Mutations in a minibinder directed at an AlpA family transcriptional regulator

A phenylalanine on a strand is the most distinctive residue of this site on the target, an AlpA family transcriptional regulator from Actinomycetes (possibly one domain of it). Nearby lie several leucines, an aspartate and the N-terminal loop. All structures were computed, as was each judgment of whether a mutation strengthened, weakened or preserved binding; nothing was measured.

Target sequence: MSRHLMGAGEIAKRLGLSRQRVQQLAERDDWPEPFDELAMGRVWLISDIEAWIQRQRIEQRSGEPPPET

Starting 92-residue minibinder: SPPLTGAERRRAYRAIPAVFGRHARRERRARRRGVRRKAVEPLSPEAIRENAAAARELIREGNFELGAAYVLLVGLSSRRAFRDFLRWLRRQ

Predicted structure:
């Protein structure tokens, strides 16, 4: 069992989202490029998906207006 | 476990160059467009072993395309691991 590549279904499970929602996310400019596109679908490096998740967490925290000093 | 049939062996030998070819073509295309391609971080030796084992398992299960994708992933980190995988495949 390897955890370095994942498809859209595995990403959906990782994010707790529907496949449809993952496909919408995959259209964003900041979504990682796939590692490859197989006949059965695109696959991504898990490390790229985890980095994207971490960036979303940081941006959500940073996107909140700071308290005005 | 049973040896690969001749047909299974041929499919594995077709899938591996196909995935490497797609990778090379994507790399050339990105270079022509001036887009910096993000380098795949080299895998640790432990990760190389784990992903090579995944490639072997997938090939034996008949999932030649996904298995080949794992062979590419390993080969980007280690030419030796790629050679060792091909040696293993010949013995199947």

In the starting model, binder helix 3 covered the target's Leu5, Phe35, Leu38 and Leu45. Helix 2 met target His4, and two arginines of helix 1 formed salt bridges with target Asp36. Each variant was made from the running best and compared with it.

1. E41A in the binder was expected to leave affinity for the target about the same. Neither the glutamate nor the alanine at this loop position made lasting contact with the target, so the charge appeared dispensable. The starting design remained the running best.

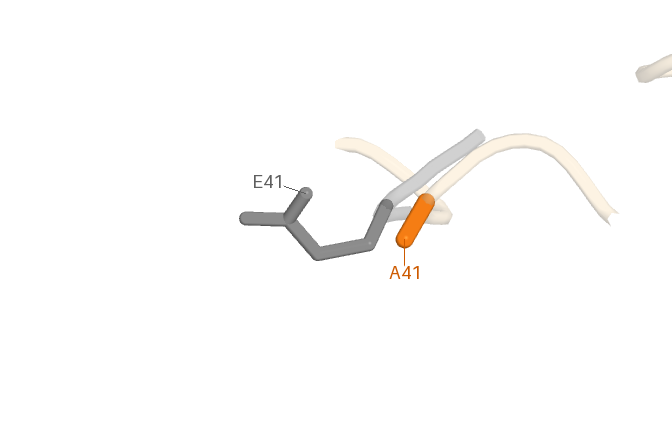
E41A, with no target residue near enough to draw; in all close-ups the old side chain is gray, the new one orange and target residues blue. The close-ups each come from a single predicted structure, whose polar contacts are dashed; the text follows the consensus of the predictions, so the two can differ.

2. With A47P, the binder was predicted to bind more loosely. Both residues, in helix 2, only grazed target His4. Binder Val40 gained packing on target Phe35, and binder Glu50 a hydrogen bond to target Ser2, so the contacts did not explain the loss. Proline may have disturbed the helix, and it was not kept.

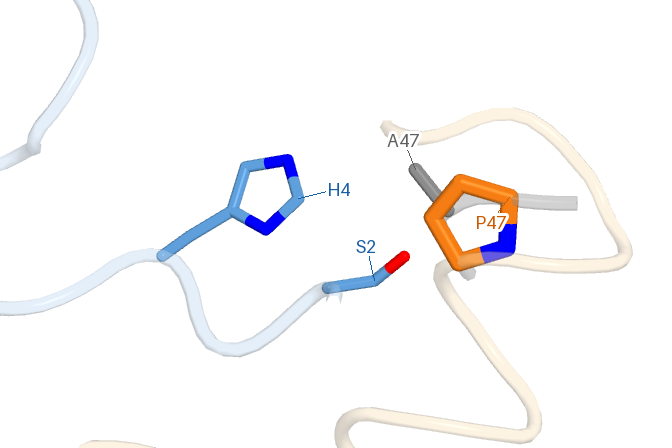
A47P with target Ser2 and His4.

3. For the L73E variant, the modelled interface bound far worse. Leu73 in helix 3 had packed against target His4, Leu5, Phe35 and Leu45; with glutamate, the binder could not be placed reliably. Burying a carboxylate in this largely nonpolar patch was probably costly. Leucine was retained.

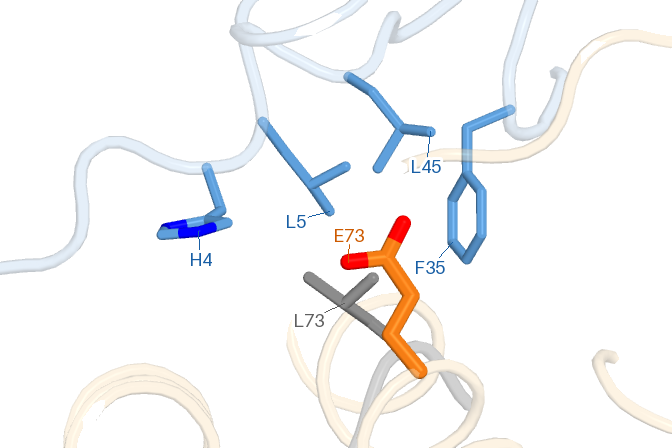
L73E, laid onto the earlier design's pose, with target His4, Leu5, Phe35 and Leu45.

4. Predicted binding with A69F worsened greatly. Ala69 in helix 3 had lightly touched target Leu5 and Phe35, and the variant had no dependable binding geometry. The alanine's sparse contacts may have reflected a tight space with no room for a ring. The mutation was dropped.

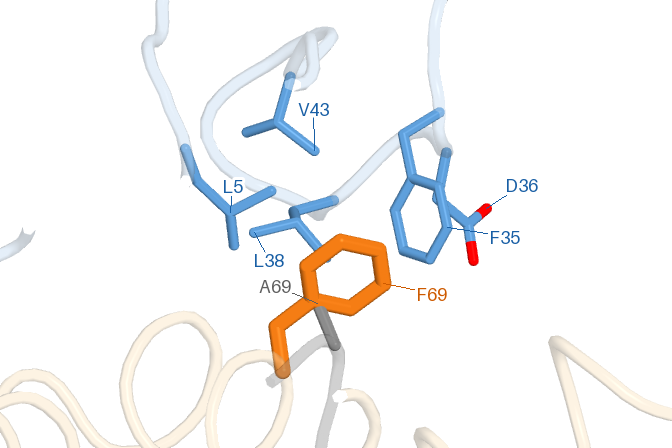
A69F with target Leu5, Phe35, Asp36, Leu38 and Val43.

5. Once E65T was made, the computed interaction with the target was weakened. Glu65 in helix 3 had lain against target Leu38 and hydrogen-bonded to the backbone of Ala39. Threonine only brushed Leu38 and lost the bond, plausibly for lack of reach. Glutamate stayed.

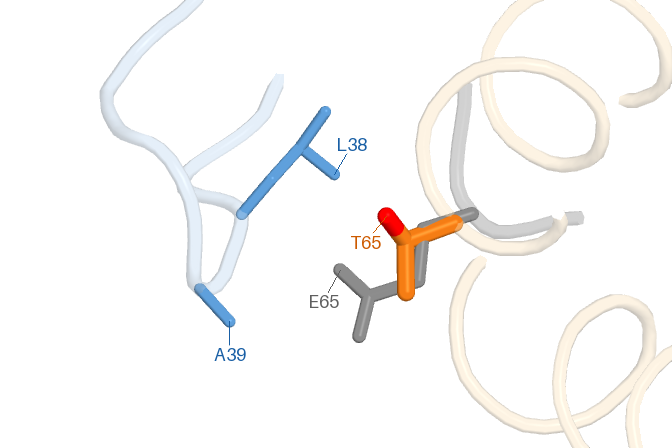
E65T with target Leu38 and Ala39.

6. H23R in the binder was expected to raise affinity for the target. His23 in helix 1 had made no persistent contact, whereas arginine hydrogen-bonded to the backbone of target Phe35. Binder Val40 also gained packing on Phe35. The longer side chain probably brought a donor within reach of the strand. This variant became the running best.

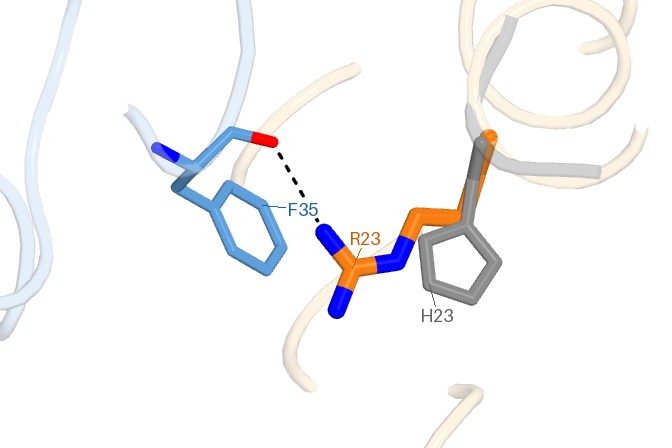
H23R with target Phe35.

7. With N51Y, the binder was predicted to bind far more loosely. Asn51 in helix 2 had rested against target His4 and hydrogen-bonded to both its side chain and its backbone. The tyrosine variant could not be positioned with confidence, suggesting that a bulky ring could not replace a compact amide so close to the target's main chain. It was discarded.

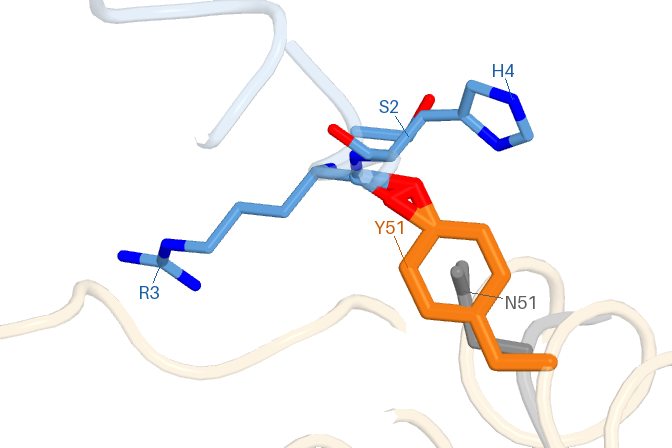
N51Y with target Ser2, Arg3 and His4.

8. For the Y70N variant, the modelled interface bound much worse. Tyr70 in helix 3 had packed against target Arg3 and Leu5 and hydrogen-bonded to the Leu5 backbone. Asparagine kept only the Leu5 packing. Binder Asn51 also lost its bond to the target His4 backbone, although binder Leu73 gained contact with target Leu45. Tyrosine, which appeared to help hold the target's N-terminal loop, was retained.

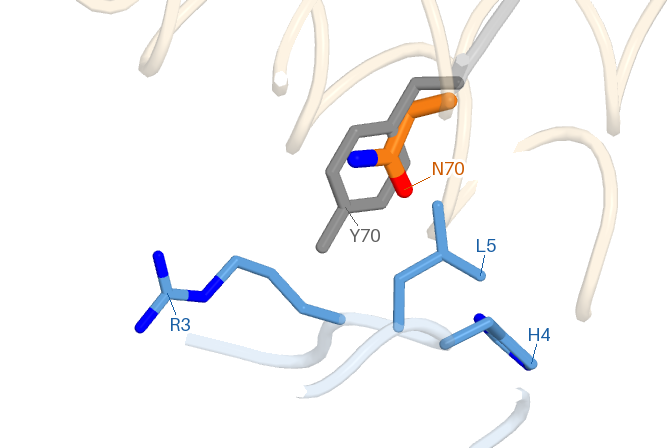
Y70N with target Arg3, His4 and Leu5.

9. Predicted binding with L73W worsened sharply. Leu73 had sat against target Leu5 and Phe35 in the running best, and tryptophan left the binder's placement uncertain. Since both a charged residue and a large aromatic one fared badly, this patch seemed to need nonpolar character and moderate size together. Leucine stayed.

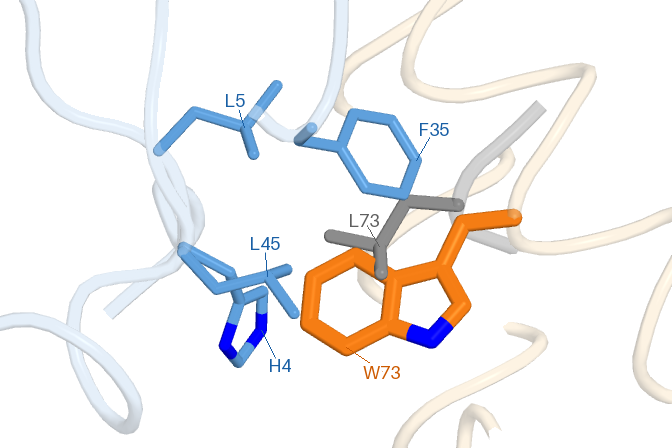
L73W with target His4, Leu5, Phe35 and Leu45.

10. Once Y70M was made, the computed interaction was severely undermined. Methionine touched target Ser2 in place of Arg3 and Leu5, and made no bond to the Leu5 backbone. As with asparagine, binder Leu73 gained target Leu45 while binder Asn51 lost its bond to the target His4 backbone. A flexible hydrophobic chain apparently could not stand in for the ring and hydroxyl, and it was rejected.

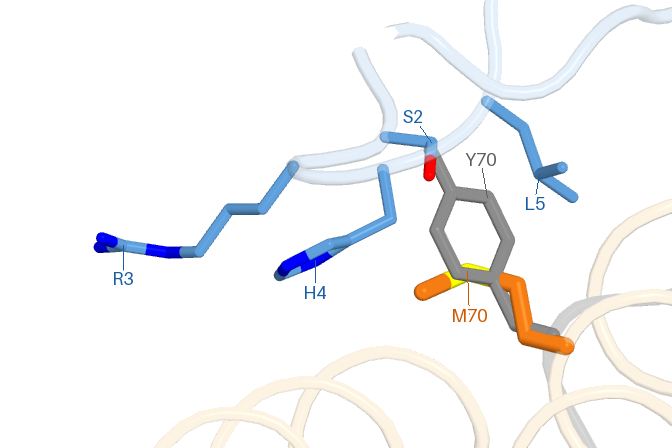
Y70M with target Ser2, Arg3, His4 and Leu5.

11. E65R in the binder was expected to lower affinity greatly. Glutamate's contacts with target Leu38 and the Ala39 backbone gave way to a complex that could not be modelled reliably. Arginine has ample length but cannot accept a hydrogen bond as a carboxylate does. Taken with threonine, this suggested a need for both reach and an acceptor, and Glu65 was kept.

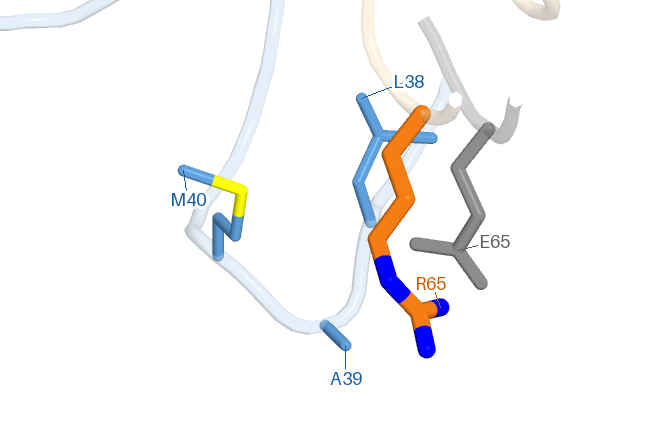
E65R with target Leu38, Ala39 and Met40.

12. With A69P, the binder was predicted to bind much more loosely. Alanine had skimmed target Leu5, Phe35 and Leu38, whereas proline pressed against Phe35, Asp36 and Leu38. Binder Leu66 lost its packing on target Leu38, while binder Leu73 gained target Leu45. Proline may have crowded the strand as well as distorting helix 3. It was not carried forward.

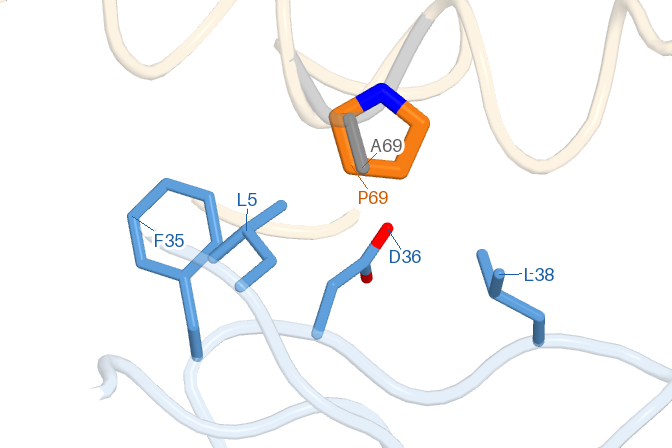
A69P with target Leu5, Phe35, Asp36 and Leu38.

13. For the A69I variant, the modelled interface bound far worse. Isoleucine replaced alanine's light contacts with packing on target Phe35, Asp36, Leu38 and Val43, but binder Glu65 lost its bond to the target Ala39 backbone. Every larger residue tried here fared poorly, suggesting that added bulk kept helix 3 from seating properly. Alanine remained.

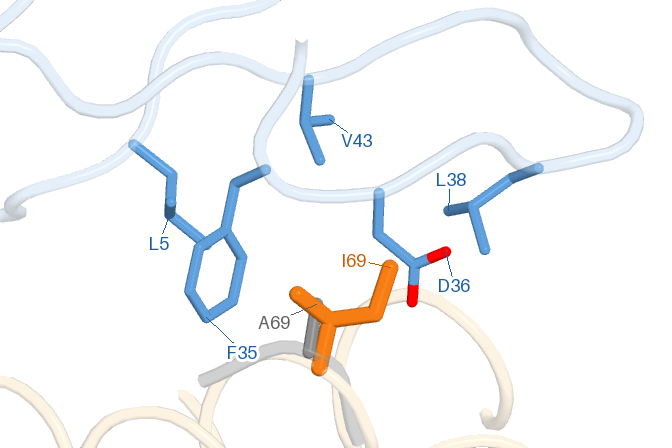
A69I with target Leu5, Phe35, Asp36, Leu38 and Val43.

14. Predicted binding with G75S improved. Neither residue at this helix 3 position was in regular contact with the target, but binder Arg22 gained a hydrogen bond to the backbone of target Glu37. The benefit was presumably indirect, perhaps because serine stiffened the helix relative to glycine. This variant, which also carried H23R, became the running best.

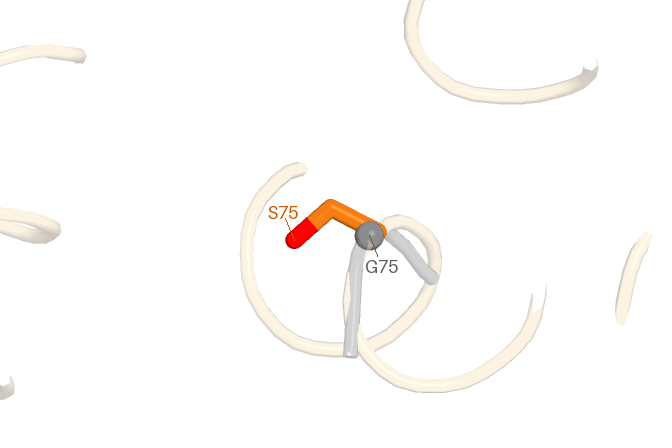
G75S, with no target residue near enough to draw.

15. Once A54N was made, the computed interaction was greatly weakened. Ala54 in helix 2 had packed against target Arg3; asparagine instead met Met1 and hydrogen-bonded to the Ser2 backbone. Binder Asn51 lost its bonds to the target Ser2 and His4 backbone, and binder Leu43 lost contact with His4. New packing of binder Val19 on target Asp36 and binder Leu73 on target Leu45 did not compensate. The larger side chain probably displaced the N-terminal loop, and alanine was kept.

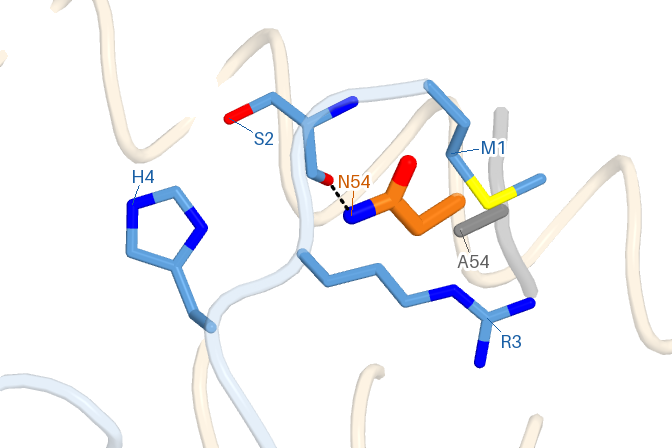
A54N with target Met1, Ser2, Arg3 and His4.

16. L76F in the binder was expected to leave affinity essentially intact. Both side chains packed from helix 3 against target Phe35, and binder Glu50 gained contact with target Ser2. This position seemed to have room for a ring without profiting from it. The running best was unchanged.

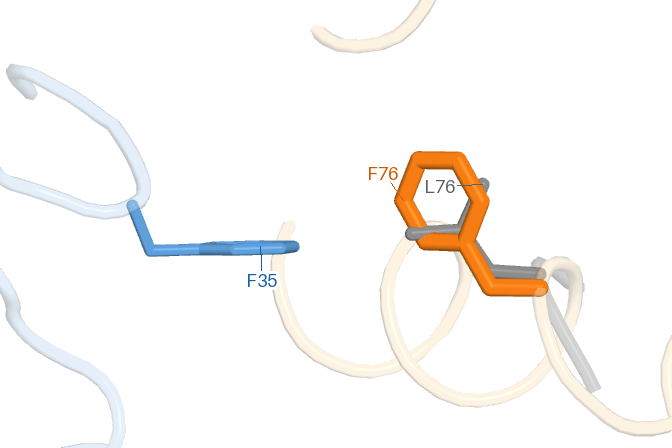
L76F with target Phe35.

17. With Y70Q, the binder was predicted to bind far more loosely. Tyrosine had bridged target Arg3 and Leu5 and bonded to the Leu5 backbone, whereas glutamine yielded no trustworthy arrangement of the complex. Like asparagine, it can form hydrogen bonds, so polarity without the ring's shape and reach appeared insufficient. Tyrosine was retained.

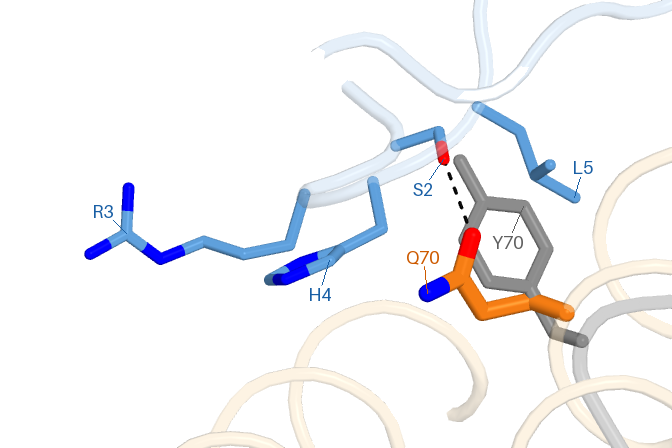
Y70Q with target Ser2, Arg3, His4 and Leu5.

The best design overall was H23R+G75S. It was predicted to bind far better than the starting design, and its interface was modelled with confidence.

Final sequence: SPPLTGAERRRAYRAIPAVFGRRARRERRARRRGVRRKAVEPLSPEAIRENAAAARELIREGNFELGAAYVLLVSLSSRRAFRDFLRWLRRQ

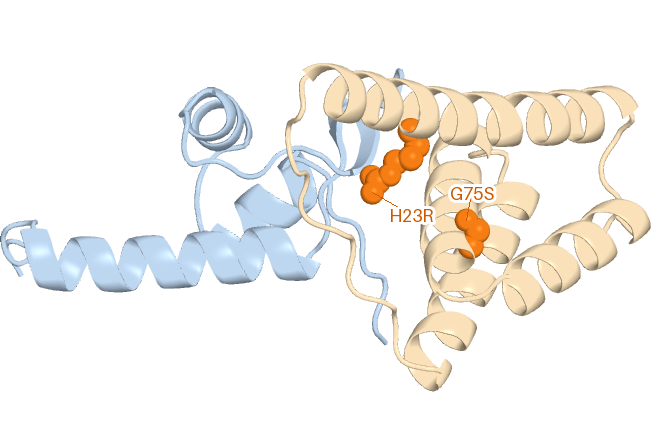
The final complex, with the target pale blue, the binder pale orange and the side chains that differ from the start as orange spheres.

The predictions favored a binder whose helix 3 fitted closely over the target's nonpolar patch. This called for a medium-sized aliphatic residue, Leu73, against target Leu5 and Phe35, and a small one, Ala69, beside it. Binder Leu66 covered target Leu38, while Leu72 and Leu76 flanked target Phe35, with phenylalanine tolerated at position 76. Serine was preferred to glycine at binder position 75, without directly contacting the target.

Around this patch, the models favored side chains that reached the target's backbone: Tyr70 to target Leu5, the compact Asn51 to target Ser2 and His4, and Glu65 to target Ala39. A small Ala54 suited the space beside target Arg3. Arginines in binder helix 1 lined the Phe35 to Glu37 strand, where Arg22 paired with Asp36, Arg26 bonded to the backbone, and Arg23 packed against Phe35 in the final model. Salt bridges from binder Lys38 to target Asp48 and binder Glu57 to target Arg3 were present but not probed.

The predictions disfavored charge or a large ring at binder position 73, added bulk at 51, 54 or 69, proline at 47 or 69, and loss of the tyrosine at 70 or the glutamate at 65. New contacts generally did not help when they cost existing hydrogen bonds to the target's backbone.